# Editing a minibinder against a Cleopatravirinae tail fiber protein

Target, a tail fiber protein from Cleopatravirinae: MATDVIKIQANIVSKGDILVYARKKYTIVYTLHFGSTVQLQYDGGYFNFNEGRIVEIVDKRIEMPTIGFPNQIHPVFLPVENNMETLNIQNAIEAQRILLQKLEQMLDLQQLAPTEDGKIAIGNCNIRVDKASIVKAARDEMKVAASKSAELIKKL

Starting binder: QDAIEEAEEEQMRQNEEELDEIMDEDAFDLDTLIRFIRILKRMIKNLERIAQRHNPGRRHGPRRFQRFIRRFLRVQLYFQKIAARL

Computed backbone of the complex, before any changes:
Amino acid sequence: MATDVIKIQANIVSKGDILVYARKKYTIVYTLHFGSTVQLQYDGGYFNFNEGRIVEIVDKRIEMPTIGFPNQIHPVFLPVENNMETLNIQNAIEAQRILLQKLEQMLDLQQLAPTEDGKIAIGNCNIRVDKASIVKAARDEMKVAASKSAELIKKL
Amino acid sequence: QDAIEEAEEEQMRQNEEELDEIMDEDAFDLDTLIRFIRILKRMIKNLERIAQRHNPGRRHGPRRFQRFIRRFLRVQLYFQKIAARL
């Protein structure tokens, strides 16, 4: 019997989702986001996808994710007078909060001691990932995010 | 409220000086990263307070907005610098 699936972008797959890939099911136990790459970890391995890659997950009682819908167009509530400047400032501050979260994740990664093969365990799974690769990806994401937010604030 | 703005600017200068000192240290261990994050949190909170007081259409003037932009860009630079050290 075919499994009911929905198609979503890889960057919105969450812990607990069941990825359907190559006719197999993988329960996602952890996700990591590095620049334009998302790593979806399961018990026994992981997949690296481009963030916009369309993947299939098991259709459960779906809570619609609001993050990671790049082609979604929303009617914008147009605030009064000088609202674009205020909105851009608020978005820039929120981007800095997100950058801080990513830096705190980097702190967590730095605390994990790798084995001789350079791998660390992340989350509550037996999955071992290369620490240097994850640290590099997180570092690259911070650089990209910082550059994007700086470009936004400069246009004001 | 010029006195409030001057206090915020002085606090931001002190935070920037402390971050610059941290980035000049030869050793960059876990304690240094924790100090860096703590200071950066303070700077972001200060920027939030400044942004909340920004009232479009008021006579705050381009100088106040330009100072905010400079401070924001300075924080972005610190994010880039720390990423290079890690």
């Amino acid at each position: 019997m075919a499994t009911d699936v929905i198609k979503i972008q890889a960057n919105i797959v969450s812990k607990g989702d069941i990825l359907v890939y190559a006719r197999k099911k993988y329960t996602i136990v952890y996700t990591l986001h590095f620049g334009s790459t998302v790593q979806l970890q399961y018990d026994g391995g992981y997949f690296n996808f481009n963030e916009g890659r369309i993947v299939e997950i098991v259709d459960k009682r779906i809570e619609m994710p609001t993050i990671g819908f790049p082609n979604q167009i929303h009617p914008v509530f147009l605030p009064v007078e000088n609202n674009m400047e205020t909105l851009n400032i608020q978005n820039a501050i929120e981007a800095q909060r997100i950058l801080l979260q990513k830096l705190e994740q980097m702190l967590d990664l730095q605390q994990l001691a790798p084995t001789e093969d350079g791998k660390i365990a992340i989350g509550n799974c037996n999955i071992r990932v290369d620490k240097a690769s994850i640290v590099k990806a997180a570092r690259d994401e911070m650089k990209v995010a910082a550059s994007k937010s700086a470009e936004l604030i400069k246009k004001l | 409220q010029d006195a409030i703005e001057e206090a915020e600017e002085e606090q931001m200068r002190q935070n920037e000086e402390e971050l610059d000192e941290i980035m000049d240290e030869d050793a960059f261990d876990l304690d240094t990263l924790i100090r860096f994050i703590r200071i950066l949190k303070r700077m972001i909170k200060n920027l939030e307070r400044i942004a909340q007081r920004h009232n479009p259409g008021r006579r705050h003037g381009p100088r106040r907005f330009q100072r905010f932009i400079r401070r924001f860009l300075r924080v972005q630079l610190y994010f880039q610098k720390i990423a290079a050290r890690l």

Every structure and every gain, loss or lack of change in binding described here was computed, not measured.

## I34Y + F79M

The starting binder was the first template, meaning the best design so far. Its I34, in helix 2, touched target L107, and F79, in helix 3, lay against target L99, L100 and L103. Adding I34Y + F79M was predicted to make binding much tighter, and this variant became the template.

The binder shifted. Y34 kept the L107 contact and hydrogen-bonded to the side chain and backbone of target D108, while M79 retained all three leucines. The new bonds, methionine's flexibility or both may have helped.

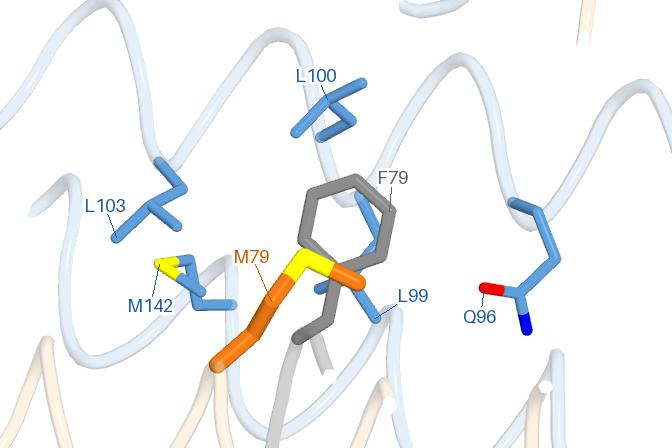
F79M near target L99, L100 and L103, with the old binder overlaid on the new pose; in close-ups, old side chains are gray, new ones orange and target residues blue. Each close-up shows one of several predicted models, with close polar atoms joined by dashes; some don't hold up in repeat predictions, and the text doesn't count them.

## E48D + A84V

Binder E48, in helix 2, touched target I93 and formed a salt bridge with R97, but lay near the like-charged E94. Binder A84 only grazed target R139. Following E48D + A84V, the modelled complex showed essentially unchanged binding, and the template stayed.

The shorter D48 lost the bridge and scarcely reached I93, while V84 remained peripheral. Relief from E94 may have offset the loss.

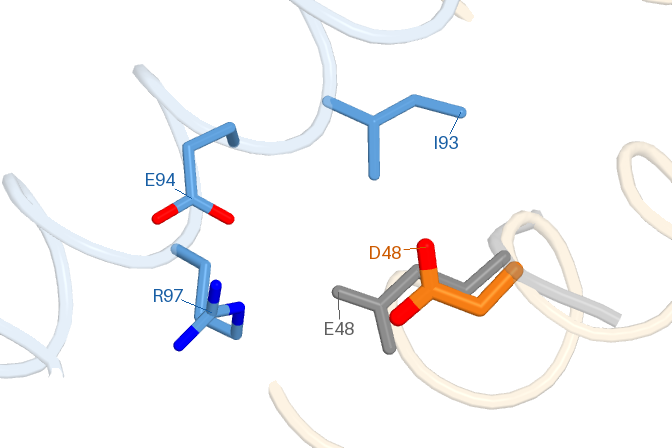
E48D beside target I93, E94 and R97.

## Q76M + L86A

Binder Q76, in helix 3, hydrogen-bonded to target Q96, S149 and the A146 backbone. The terminal L86 touched target M106, L107 and Q110. In the prediction, Q76M + L86A seemed binding-neutral, and the pair was set aside.

In a shifted pose, M76 met target L99 and L100, while A86 made no lasting contact. New nonpolar packing may have compensated for the losses.

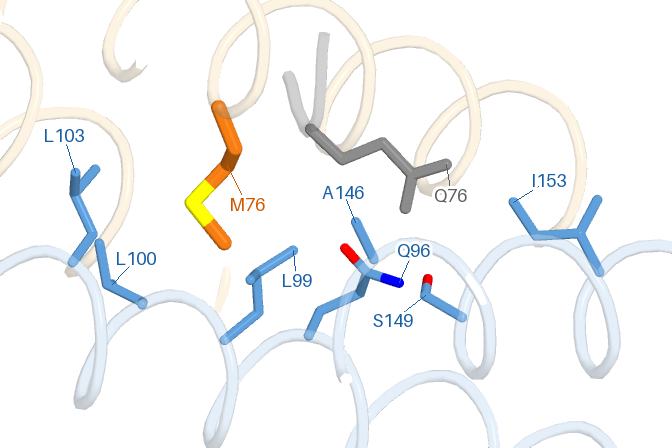
Q76M among target Q96, L99, L100 and S149.

## F65R + F72D

In helix 3, binder F65 rested against target I89 and I93, and F72 against target Q96. Swapping in F65R + F72D was expected to leave a far weaker binder, so both were discarded.

No reliable complex emerged. Burying charges where aromatic rings had been was probably costly, though neither edit was tested alone.

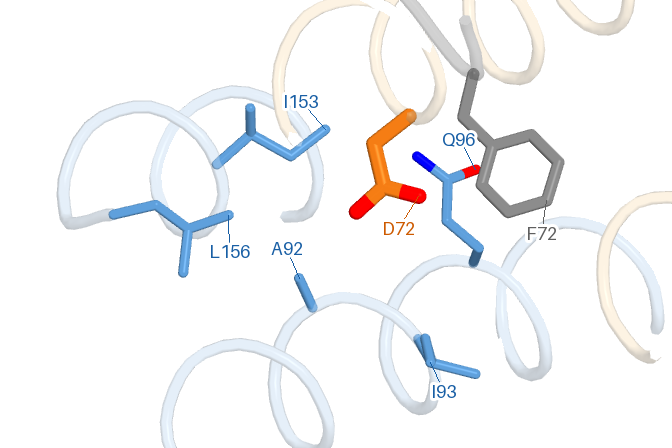
F72D near target A92, I93 and Q96.

## H54S + F72Y

Binder H54, late in helix 2, touched target T86, and F72 adjoined target Q96. Adding H54S + F72Y made no real difference to predicted binding, and the template stood.

S54 lost contact. Y72 touched target A92, Q96 and I153 and hydrogen-bonded to the A92 backbone. Keeping a ring and finding a partner for its hydroxyl probably made tyrosine tolerable.

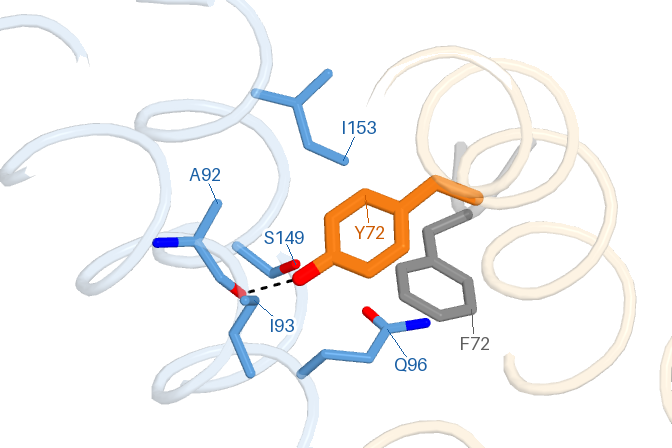
F72Y beside target A92, Q96 and I153.

## I37P + L40N

In helix 2, binder I37 touched target L100, E104 and L107, and L40 also met L100. Following I37P + L40N, computed binding was severely impaired, and the variant was dropped.

The binder could not be placed with confidence. Proline disrupts helices and asparagine suits a leucine surface poorly, so either could have been responsible.

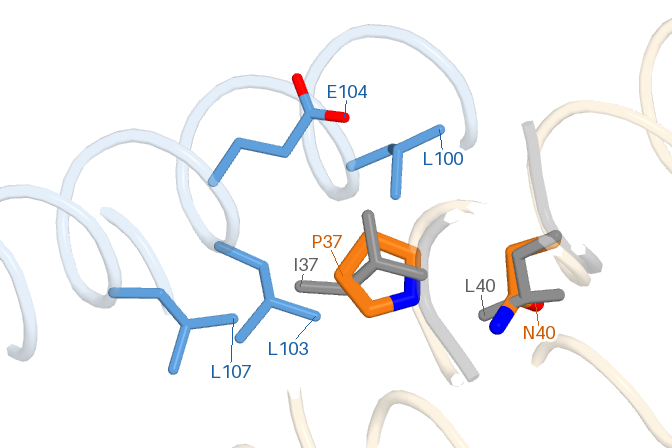
I37P + L40N near target L100, E104 and L107.

## K41I

Binder K41, in helix 2, lay along target L100 and formed a salt bridge with E104. K41I seemed to hurt modelled binding badly and was rejected.

I41 still touched L100 but could not pair with E104, and binder Q76 lost its hydrogen bond to target Q96. This single edit suggested that lysine's charge mattered beyond its packing.

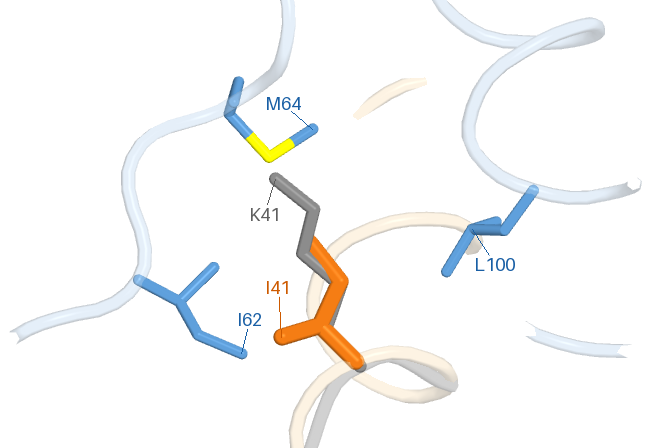
K41I near target L100, with the old binder overlaid on the new pose.

## L30Q

Binder L30, early in helix 2, touched target Q111. Swapping in L30Q was predicted to leave an equally good binder, and the template was retained.

Q30 kept the contact and added a hydrogen bond to Q111. This polar partner apparently accepted either kind of side chain.

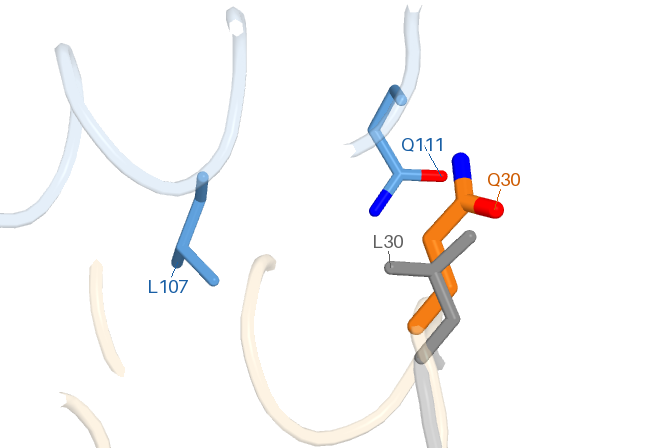
L30Q beside target L107 and Q111.

## L47V

Binder L47, in helix 2, rested against target I93. Adding L47V was expected to make binding about the same, so it was not adopted.

V47 still reached I93, suggesting that a smaller nonpolar side chain sufficed.

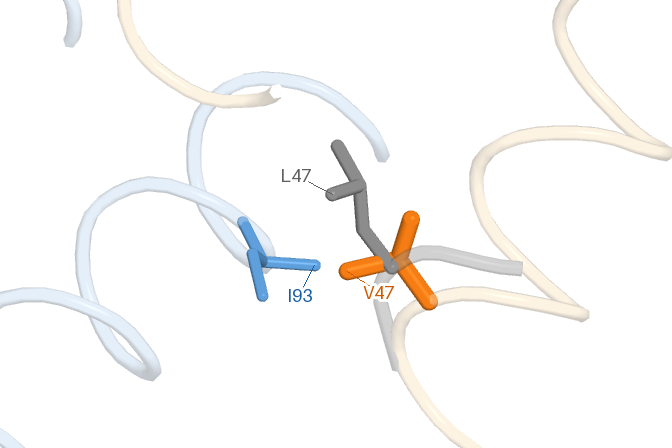
L47V beside target I93.

## M79N + L86F

Binder M79 covered target L99, L100 and L103, while L86 touched target M106, L107 and Q110. Following M79N + L86F, the modelled complex showed impaired binding, and the template remained.

The pose moved. N79 hydrogen-bonded to target Q96 but kept only L99 of the leucines. F86 kept M106, and its backbone bonded to target R139 instead of Q110. Reduced nonpolar coverage at either site was a plausible cause.

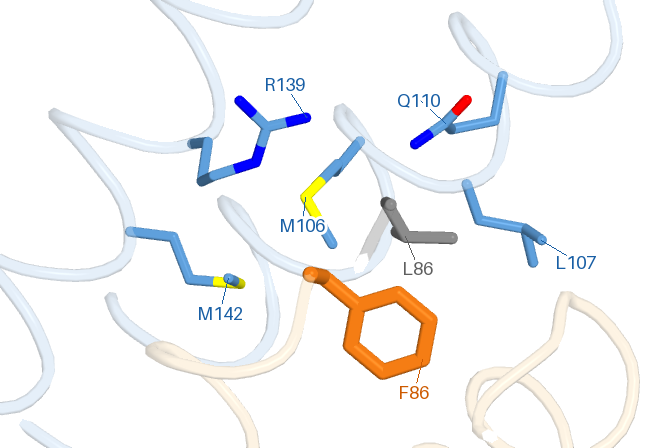
L86F near target M106, L107, Q110 and R139.

## H54L + P62R

Binder H54 touched target T86, and P62, early in helix 3, touched target E85. By computation, H54L + P62R seemed to leave binding unaffected, and neither edit was kept.

As the binder shifted, L54 merely brushed target I89, and R62 found no stable partner, not even the acidic E85. Both positions appeared to contribute little.

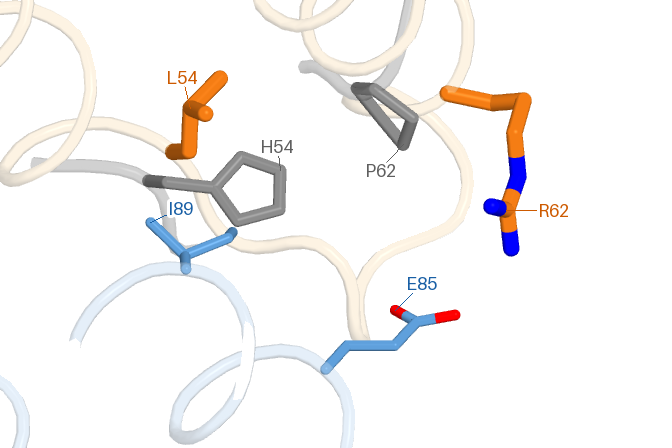
H54L + P62R near target E85 and I89, with the old binder overlaid on the new pose.

## L47F + I82K

Binder L47 met target I93, and I82, in helix 3, met target L103. Swapping in L47F + I82K was predicted to weaken the binder greatly, and the pair was discarded.

The complex had no dependable arrangement. A ring may have crowded a site where valine sufficed, or lysine may have brought charge against L103.

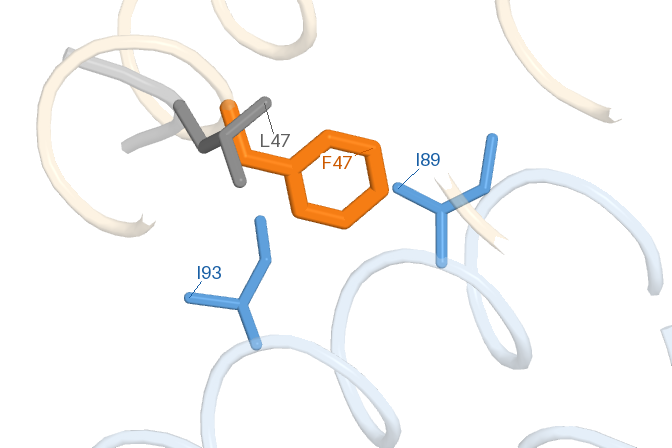
L47F near target I89 and I93.

## E48N + M79L

Binder E48 touched target I93 and paired with R97, while M79 spanned the three target leucines. Adding E48N + M79L made predicted binding weaker, so the template stayed.

In the altered pose, N48 hardly reached I93, and L79 touched only L99. Because losing the bridge had been tolerated with D48, the branched leucine's poorer coverage was the likelier cause, though unproven.

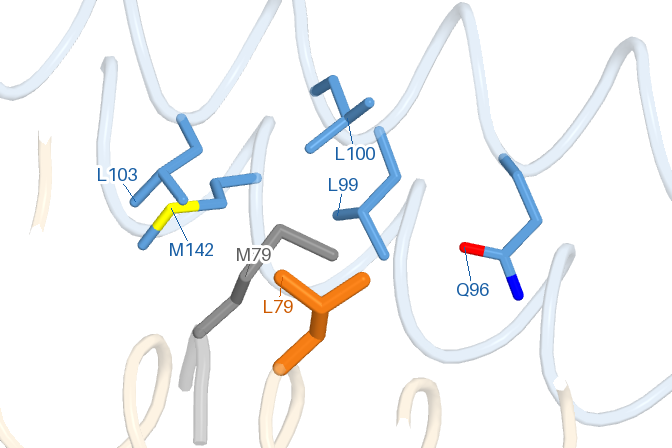
M79L near target L99, L100 and L103.

## L86Q

Binder L86 lay against target M106, L107 and Q110, with a backbone hydrogen bond to Q110. Following L86Q, computed binding was sharply impaired, and the edit was rejected.

No trustworthy pose resulted. Alanine had been tolerated alongside Q76M, so lost packing alone was an incomplete explanation. A polar amide may have suited this largely nonpolar patch especially poorly.

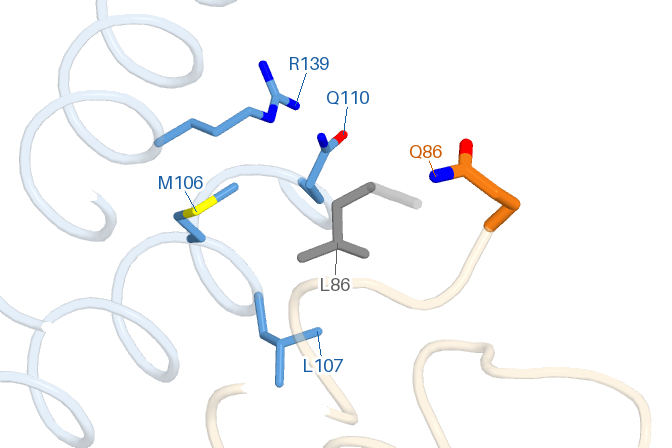
L86Q near target M106, L107 and Q110, with the variant overlaid on the earlier design's pose.

## A83H

Binder A83, late in helix 3, touched target M106 and M142, and its backbone hydrogen-bonded to target R139. A83H seemed to help predicted binding, and this variant became the template.

H83 lay against target L103 and M142. Its ring probably filled space that alanine had left open.

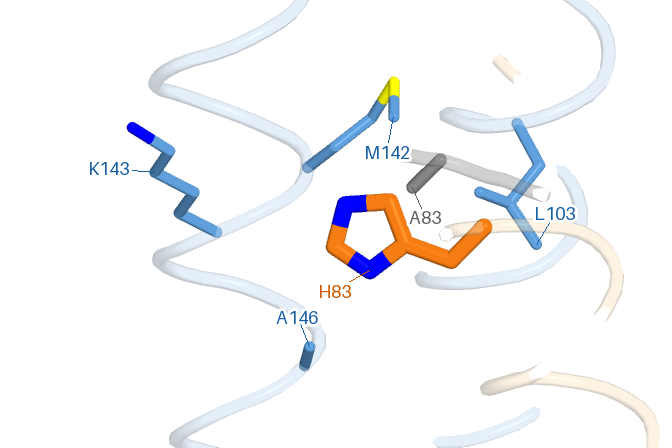
A83H beside target L103 and M142, with the old binder overlaid on the new pose.

## E48V + F72L

Binder E48 still touched target I93 and paired with R97. In this template, F72 contacted target A92, I93, Q96, I153 and L156. Swapping in E48V + F72L was expected to leave a stronger binder, and both were carried forward as the new template.

The pose shifted, and V48 met V76 and F77 in a target loop. L72 kept I93 and L156, and its backbone hydrogen-bonded to Q96. The new nonpolar loop contact, a better fit of the smaller leucine or both could explain the gain.

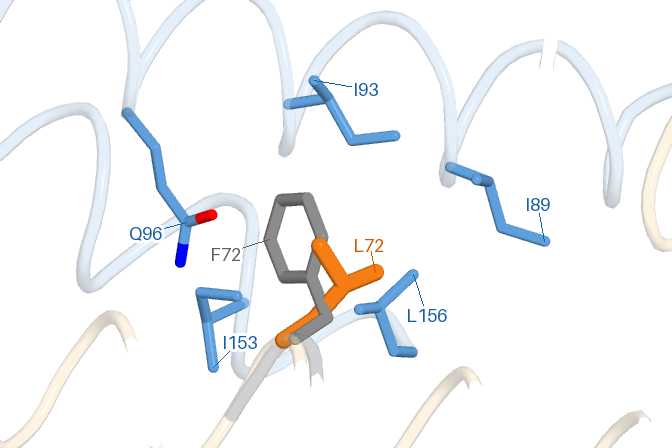
F72L near target I93, Q96 and L156, with the old binder overlaid on the new pose.

## E21A

Binder E21, in helix 1, had no persistent target contact. Adding E21A made modelled binding no different, and the template stood.

A21 also made none, consistent with a position outside the interface.

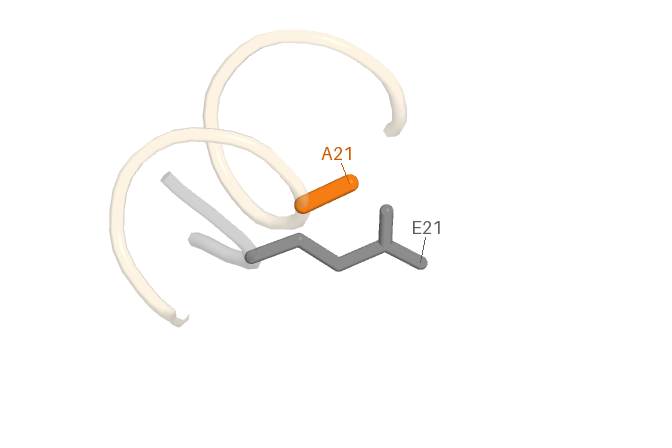
E21A, with no target residue close enough to be drawn.

## K45R + Q76R

Binder K45, in helix 2, had no steady partner on the target. Binder Q76 hydrogen-bonded to target Q96 and S149 and touched I153. Following K45R + Q76R, predicted binding was about unchanged, and the pair was not adopted.

In a shifted pose, R45 formed a salt bridge with target D17, while R76 touched target A150 and I153 without glutamine's hydrogen bonds. Gains and losses may have cancelled.

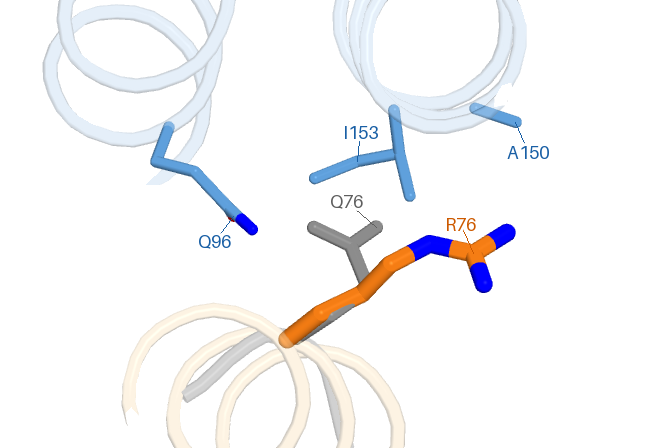
Q76R near target Q96, A150 and I153, with the old binder overlaid on the new pose.

## The resulting design

The best design carried I34Y + E48V + F72L + F79M + A83H. It had a confidently modelled interface and was predicted to bind far better than the starting binder.

Final binder: QDAIEEAEEEQMRQNEEELDEIMDEDAFDLDTLYRFIRILKRMIKNLVRIAQRHNPGRRHGPRRFQRFIRRLLRVQLYMQKIHARL

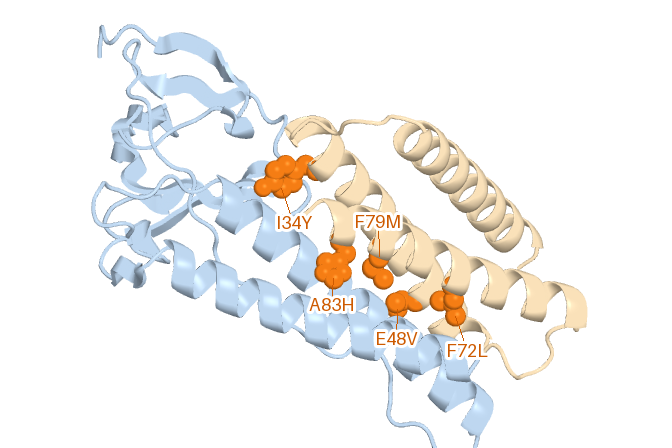
The final complex, with the target pale blue, the binder pale orange and side chains that differ from the start as orange spheres.

## What the predictions favored

The predictions favored nonpolar coverage of the target's helical face from I89 to L107 by binder helices 2 and 3. Binder I37, L40, I44 and M79 gathered around target L100, H83 reached L103 and M142, and L86 covered M106 and L107. Farther along, binder F65, F68, I69 and L72 covered target I89 and I93, and V48 met the target loop at V76 and F77. Variants with methionine at binder position 79 fared best, although that choice, like Y34, V48 and L72, was never isolated.

The clearest polar preference was for positively charged binder K41 opposite target E104. Binder Y34 also supplied a hydrogen bond to target D108. Binder positions 21, 30, 54, 62 and 76 tolerated the changes tried.

The predictions disfavored isoleucine at binder position 41 and glutamine at 86. Paired edits also cautioned against charges at 65, 72 or 82, proline at 37, asparagine at 40 or 79, and a bulky ring at 47.